User: The target is a HEPN domain-containing protein from Prevotellaceae: MDQVNKNTLISLQVEKAKRFLTQADEMVELKHWDLAANRYYYACFHAVQALFIAKGVNAHTHAGINTQFSLHFVKTGIVDISYGSFLARMFQLRQKADYNCAYEISENDILEIIGLSHDFIKNILKLVK

The starting design is an 81-residue minibinder: MKAKDMTARELLELFAKEYPQYGMAFDENGNLTLKNPNAPDPERSRAGLKAKRFAKAQGATPEQYDEVDELVSDMYSRLLQ

Predicted structure:
């Protein structure tokens, strides 16, 4: 992938991360907890994708993203371990909501992740540069 | 046809056929939509979740499930503007 195409893909991912984060906050205001969780997860996902493209890290699945993030950014000391723990938490929340039809995302689930999602995305996007 | 032999679009089209109450469809540009494109209400905010759970119940592989989920995410991106 040449540098011009790489920069275009990075910019697309960054734009999605920022847009989805705004959408998540709007869904919290509307008390649409399931959709808010979806928007926060995908906001974090796209921020990490932007970082992976910028740093040449490959991940082929949503699950693989957690492993590669830990290997390349947490274990290397580039980000604190809490970033790996948070990304894993967001992935597990997605899995639980998607695979357990009796499970419903609660207000408490969302309130715990709002500030963490904003901090995570802000700091990840600083690394993309 | 088994889920593993279906595209993500085919799985979502099957969902739309089996559960027309959610109003999910692909438009002429190939974009996944809901029948009422106004701001999400509780039923519309759950339509995507129901579609993903349906795909899993049909036996979608992890890759097919991720593709379905990404189409649903793109749908909500457009609906929420």
């Amino acid at each position: 992938m040449d540098q011009v195409n790489k920069n275009t893909l990075i910019s697309l991912q960054v734009e999605k991360a920022k847009r989805f984060l705004t959408q998540a906050d709007e869904m919290v205001e509307l008390k649409h907890w399931d959709l808010a969780a979806n928007r926060y997860y995908y906001a974090c996902f796209h921020a990490v994708q932007a970082l992976f493209i910028a740093k040449g890290v490959n991940a082929h699945t949503h699950a693989g993203i957690n492993t590669q993030f830990s290997l390349h950014f947490v274990k290397t000391g580039i980000v604190d371990i809490s970033y790996g723990s948070f990304l894993a938490r967001m992935f597990q929340l997605r899995q639980k909501a998607d695979y357990n039809c009796a499970y419903e995302i609660s207000e408490n689930d969302i309130l715990e992740i709002i500030g963490l999602s904003h901090d995570f995305i802000k700091n990840i996007l600083k690394l993309v540069k | 046809m088994k889920a593993k032999d279906m595209t993500a679009r085919e799985l979502l089209e099957l969902f739309a056929k089996e559960y027309p109450q959610y109003g999910m469809a692909f438009d002429e540009n190939g974009n996944l939509t809901l029948k009422n494109p106004n701001a999400p209400d509780p039923e519309r905010s759950r339509a995507g979740l129901k579609a993903k759970r349906f795909a899993k119940a049909q036996g979608a592989t992890p890759e097919q499930y991720d593709e379905v989920d990404e189409l649903v995410s793109d749908m909500y991106s457009r609906l929420l503007q």

Where do they meet?

Model: Binder helices 2 and 3 cover a mostly helical site. There the target offers basic K16, R19, R39 and R94, acidic D34 and D98, nonpolar surface at F20, M27, L35 and Y42, and exposed backbone from A97 to Y103. All structures and binding effects here are a prediction model's presumably reasonable guesses, not measurements.

User: The first step makes K52->Y, D74->Q and Q81->S in the binder. What happens?

Model: K52 in helix 2 and D74 in helix 3 form salt bridges with target D98 and K16 respectively, while terminal Q81 grazes target Q23. By the model, the variant is far less likely to bind. It has no reliable placement, perhaps because both charge pairs are removed. The start remains the parent sequence, the best design so far.

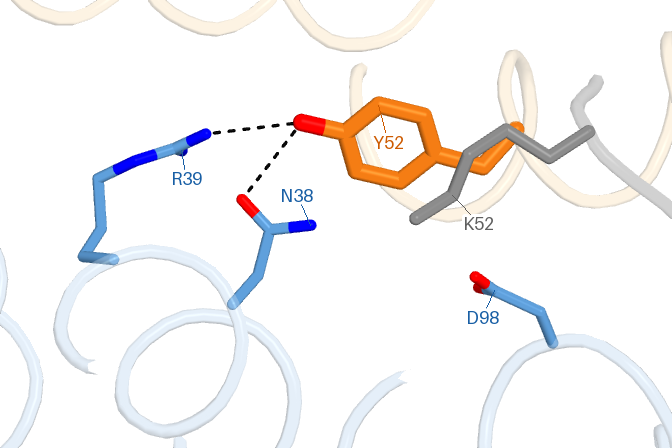
K52->Y is shown with the old side chain gray, the new one orange, and target N38, R39 and D98 blue. Only one of the repeated predictions is pictured each time, with dashes for its possible hydrogen bonds; a bond that most other predictions lack is treated as absent in the text.

User: What about S45->I, R53->L and D69->M?

Model: In helix 2, S45 rests against target L35, and R53 hydrogen-bonds to the target backbone at A97, N100, C101 and Y103. In helix 3, D69 bonds to target Y42 and R94. Predicted binding becomes much less likely, with no dependable arrangement. Replacing polar side chains with nonpolar ones plausibly sacrifices those bonds.

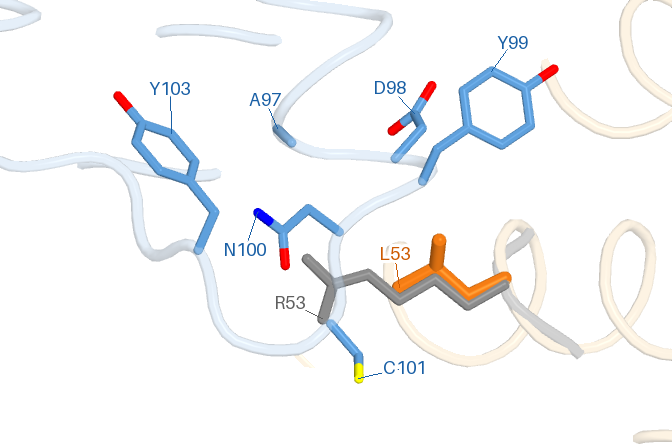
R53->L is overlaid on the parent's pose beside target A97 through C101 and Y103.

User: And R53->K, Y65->L and S73->D?

Model: R53 holds the target backbone. In helix 3, Y65 lies against target R94 and hydrogen-bonds to D98, while S73 bonds to target R39 and touches Y42. The model finds this variant far less likely to bind and cannot place it reliably. Lysine keeps the charge but may not reproduce arginine's hydrogen bonds, though any of the substitutions could be responsible.

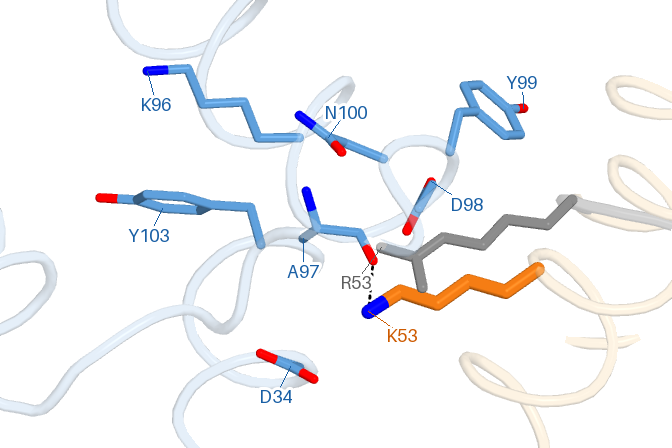
R53->K appears with target A97, D98, N100 and Y103.

User: What does S77->D do alone?

Model: S77, in helix 3, hydrogen-bonds to target R19, touches F20 and reaches Q23 through a backbone bond. This design is much more likely to bind, by the model, and becomes the parent sequence. D77 forms a salt bridge with target R19 while still engaging F20 and Q23, and binder D66 gains a bond to the backbone of target H62. Giving the arginine a charged partner probably explains the gain.

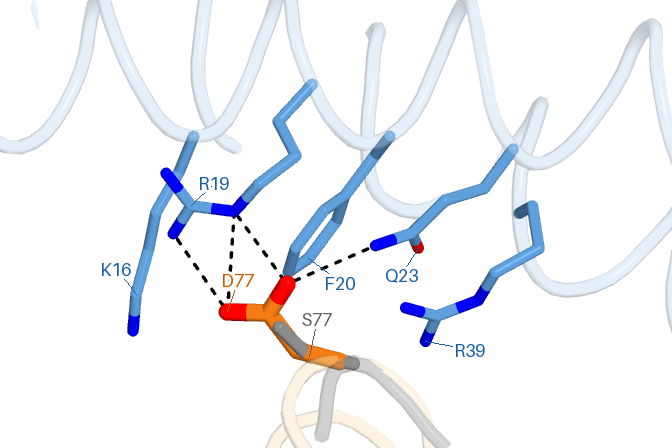
S77->D is shown with target R19, F20 and Q23.

User: How do R46->N, D69->M and Y76->E fare?

Model: R46 in helix 2 pairs with target D34, D69 bonds to target Y42 and R94, and Y76 in helix 3 leans on target L35. The predicted chance of binding falls sharply. No trustworthy complex emerges, possibly because salt bridges and aromatic packing are removed together.

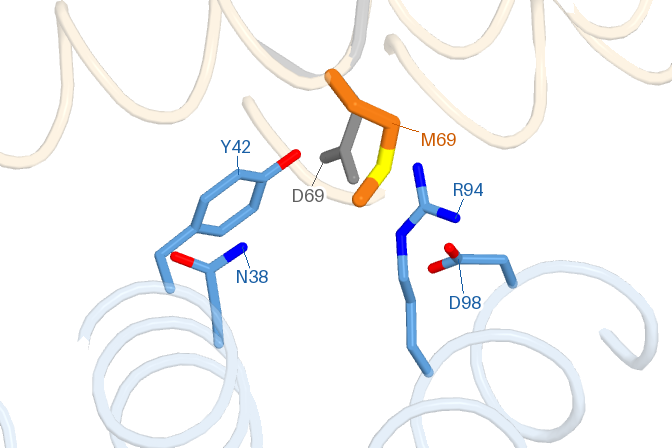
D69->M is superimposed on the parent's pose near target Y42, R94 and D98.

User: What about P42->S, E70->D and D74->E?

Model: P42 in helix 2 has no steady contact. In helix 3, E70 touches target Y42 and bonds to H62, and D74 pairs with target K16. The model rates this variant more likely to bind, so all three substitutions carry forward. S42 brushes target H32, E74 keeps the salt bridge, and D70 hydrogen-bonds to both target Y42 and H62. Binder D69 adds a backbone bond to target Y42. The shorter acid at 70 may fit better, but its effect is not isolated.

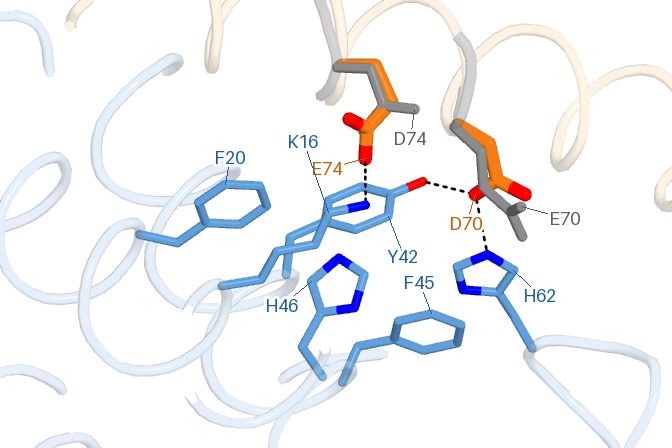
E70->D and D74->E appear with target K16, Y42 and H62.

User: And D77->V by itself?

Model: D77 pairs with target R19, touches F20 and bonds to Q23. With valine, the design is far less likely to bind in the model, and its placement is uncertain. Valine offers neither aspartate's charge nor serine's hydroxyl, suggesting that this spot needs a polar partner.

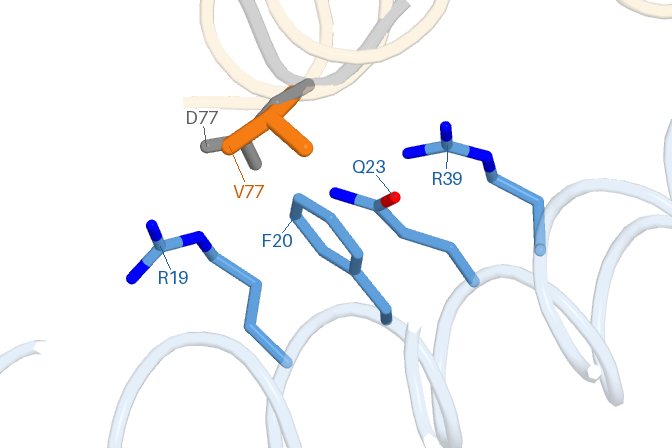
D77->V is laid onto the parent's pose beside target R19, F20 and Q23.

User: What if D77->V comes with K56->R and Y65->R?

Model: Besides D77's bridge to target R19, this involves helix 2's K56, against target Y99, and Y65, bonded to target D98. Binding is again predicted to be much less likely, without a credible complex. Valine alone was damaging, so this step says little about the arginines.

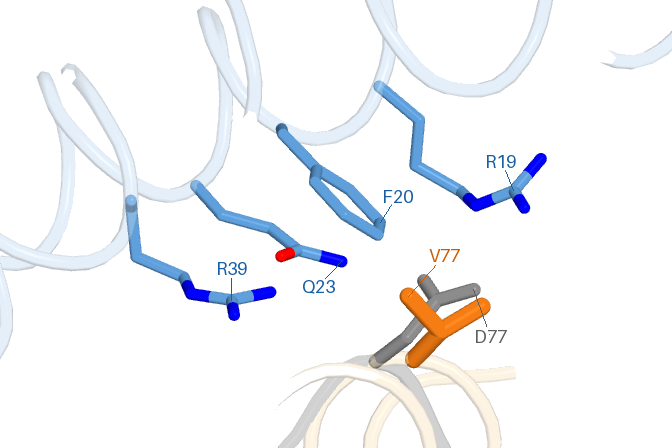
This variant's D77->V is overlaid on the parent's pose near target R19, Q23 and R39.

User: What follows from R53->I, D70->W and S73->Y?

Model: R53 bonds to the target backbone, D70 to target Y42 and H62, and S73 to target R39. The modelled likelihood of binding drops steeply, and no placement is convincing. The large rings may crowd target Y42, while isoleucine cannot supply arginine's hydrogen bonds.

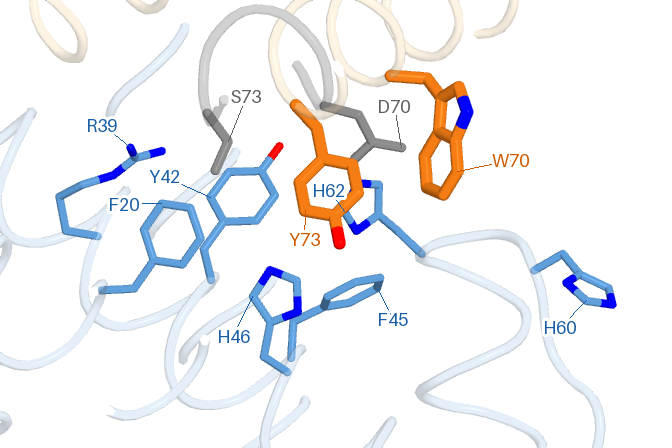
S73->Y and D70->W are shown with target R39, Y42 and H62.

User: How about D41->L, R44->I and K56->V?

Model: All sit in helix 2, where D41 skims target H32, R44 has no lasting contact and K56 touches target Y99. The result is more likely to bind, by the model, and becomes the parent sequence. L41 nestles among target M27, L30, H32 and L35, V56 still meets target Y99, and I44 finds no steady partner. Binder K52, Y65 and Y76 gain packing, although S45 loses some and R46 loses its bridge to target D34. Covering the largely nonpolar patch with leucine is a plausible reason, though it is not tested alone.

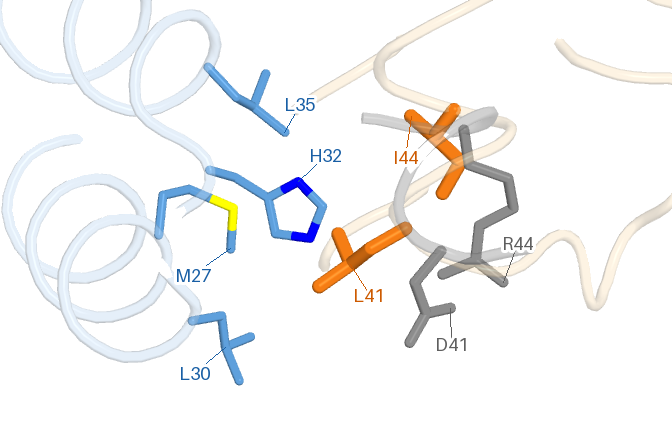
D41->L and R44->I appear with target M27, L30, H32 and L35.

User: What does R53->F do alone?

Model: R53 now bonds to the target backbone at A97, C101 and Y103 and lies against D98 and C101. The model makes binding far less likely. F53 keeps the packing but loses the hydrogen bonds, which suggests that they are arginine's main contribution.

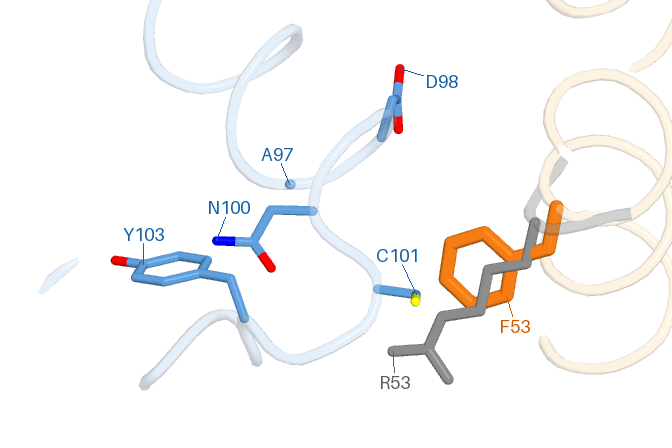
R53->F is shown beside target A97, D98, C101 and Y103.

User: And S45->K, D70->I and D77->M?

Model: S45 grazes target D34 and L35, D70 bonds to target Y42 and H62, and D77 pairs with target R19. This combination is predicted to be much less likely to bind. The binder shifts, with K45 bridging to target D34, I70 touching target F20 and Y42, and M77 meeting target Q23, M27, L35 and R39. Binder L41 loses part of its patch. The new contacts apparently cannot replace the acids' bonds.

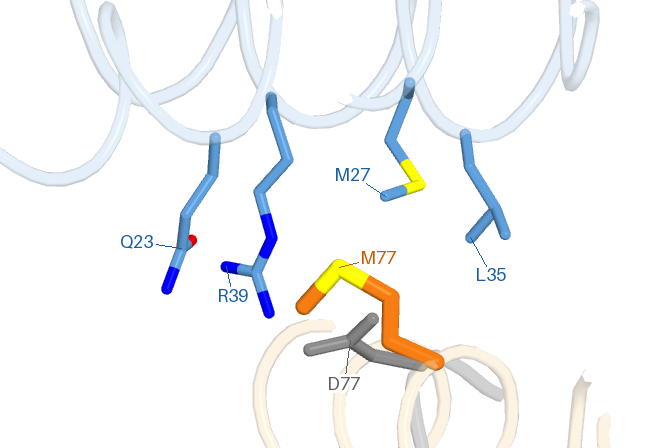
D77->M appears near target Q23, M27, L35 and R39, with the old binder laid onto the new pose.

User: What about S45->T, L49->A and D70->N?

Model: S45 lightly touches target D34 and L35, helix 2's L49 brushes target D34 and D98, and D70 bonds to target Y42 and H62. By the model, binding is less likely. T45 and A49 remain marginal, and N70 keeps aspartate's hydrogen bonds. Binder R53 loses packing against target C101, and D69 its bond to target N38. Contacts at the substituted positions do not explain the decline.

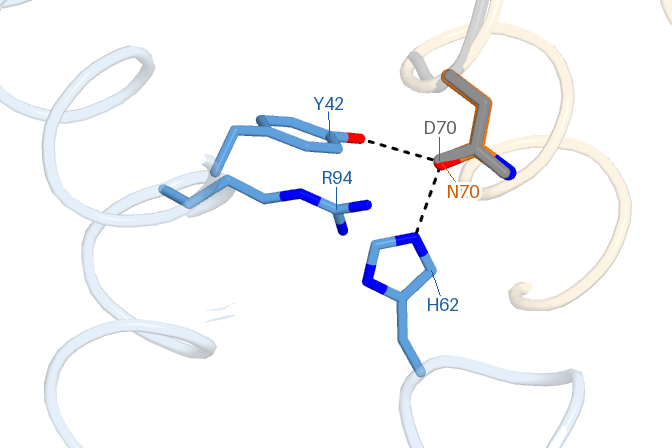
D70->N is shown with target Y42, H62 and R94.

User: How do V56->H, D66->T and D69->W fare?

Model: V56 touches target Y99, and helix 3's D66 touches target H62. Both D66 and D69 pair with target R94, and D69 also bonds to target N38 and Y42. The variant is far less likely to bind according to the model, which gives no reliable complex. Removing both acids from that arginine is a likely cost.

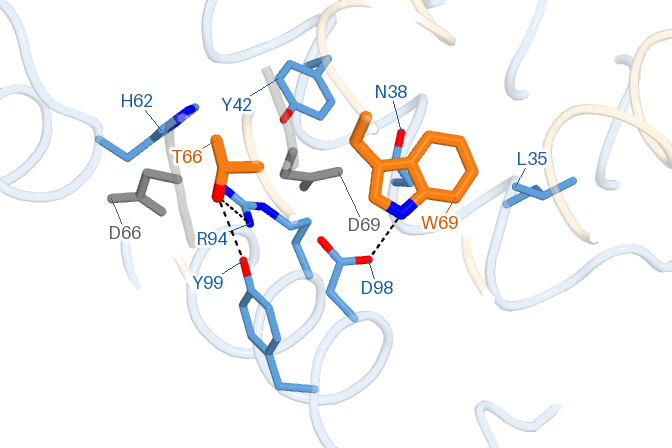
D69->W and D66->T appear with target N38, Y42, H62 and R94.

User: And L49->A, D66->Y and D69->L?

Model: L49 only skims target D34 and D98, while the two acids share target R94. Predicted binding is much less likely. A49 grazes target D34, Y66 rests on target H62 and F91, and L69 keeps only a backbone bond to target Y42. The added aromatic contact seems a poor exchange for the salt bridges.

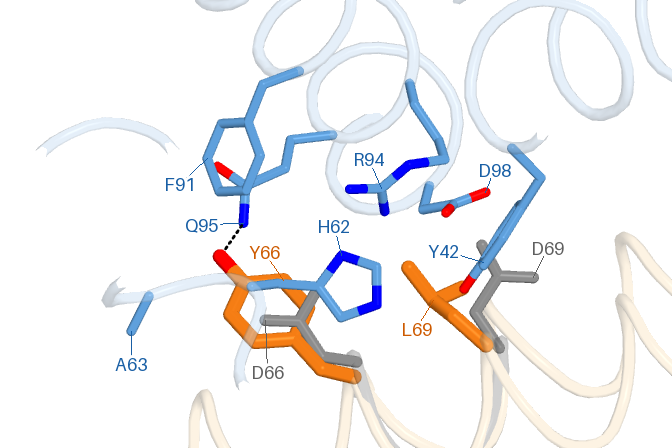
D66->Y and D69->L are shown with target Y42, H62, F91 and R94.

User: What happens with S45->Y, P62->M and D69->V?

Model: S45 brushes target D34 and L35, helix 3's P62 brushes target Y99, and D69 links target N38, Y42 and R94. The model judges this far less likely to bind and leaves its position unresolved. Losing D69's polar bonds is a reasonable suspect, though the other substitutions may contribute.

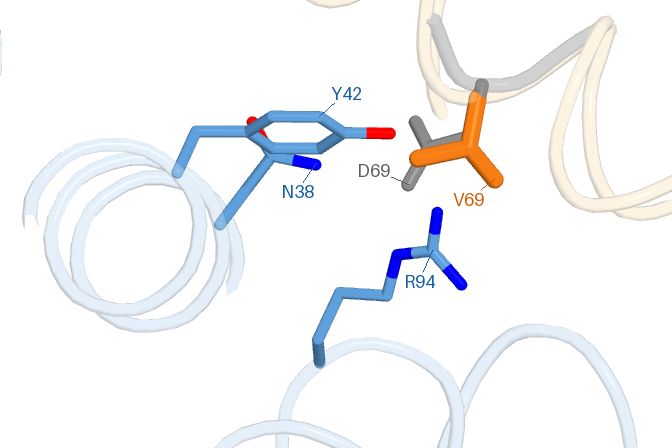
D69->V is overlaid on the parent's pose beside target N38, Y42 and R94.

User: What about S73->M alone?

Model: S73 touches target Y42 and hydrogen-bonds to R39 through both side chain and backbone. Methionine makes binding much less likely, by the model. M73 contacts target F20 and Y42 and keeps the backbone bond, but the hydroxyl's bond is gone, as is binder D69's backbone bond to target Y42. A small polar residue probably fits this space better.

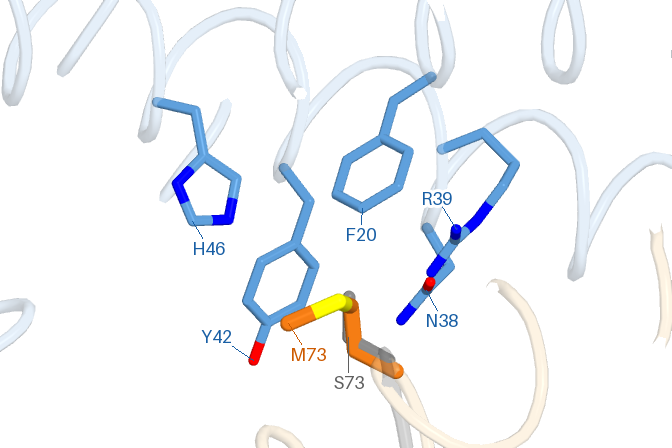
S73->M appears with target F20, R39 and Y42.

User: Which design is best overall?

Model: It carries D41->L, P42->S, R44->I, K56->V, E70->D, D74->E and S77->D. By the model, it is far more likely to bind than the start, and its interface is confidently predicted.

Its sequence is: MKAKDMTARELLELFAKEYPQYGMAFDENGNLTLKNPNAPLSEISRAGLKAKRFAVAQGATPEQYDEVDDLVSEMYDRLLQ

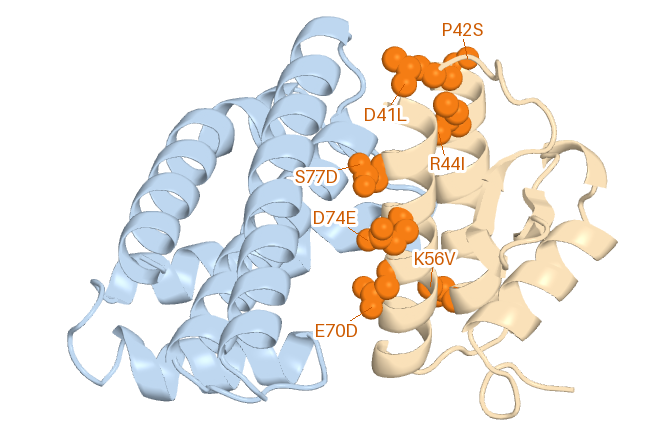
The whole final complex shows the target in pale blue and the binder in pale orange, with side chains that differ from the start as orange spheres.

User: What does this target want from a binder?

Model: The predictions favor an acidic, hydrogen-bonding face on helix 3, with arginine and a nonpolar contact on helix 2. Single substitutions give the clearest evidence: aspartate at 77 for target R19, small polar serine at 73 for target R39, and arginine at 53 for the target backbone around C101.

Combined substitutions support, less directly, acids at 66 and 69 for target R94, aspartate at 70 for target Y42 and H62, an acid at 74 for target K16, and leucine at 41 for the target's M27, L30 and L35 patch. The favored design also keeps binder K52 and Y65 against target D98, and binder Y76 against target L35.

The predictions argue against trading the polar anchors for hydrophobic or bulky side chains, even when new packing appears. Added nonpolar surface seems best placed where it meets a nonpolar target patch and leaves those anchors intact.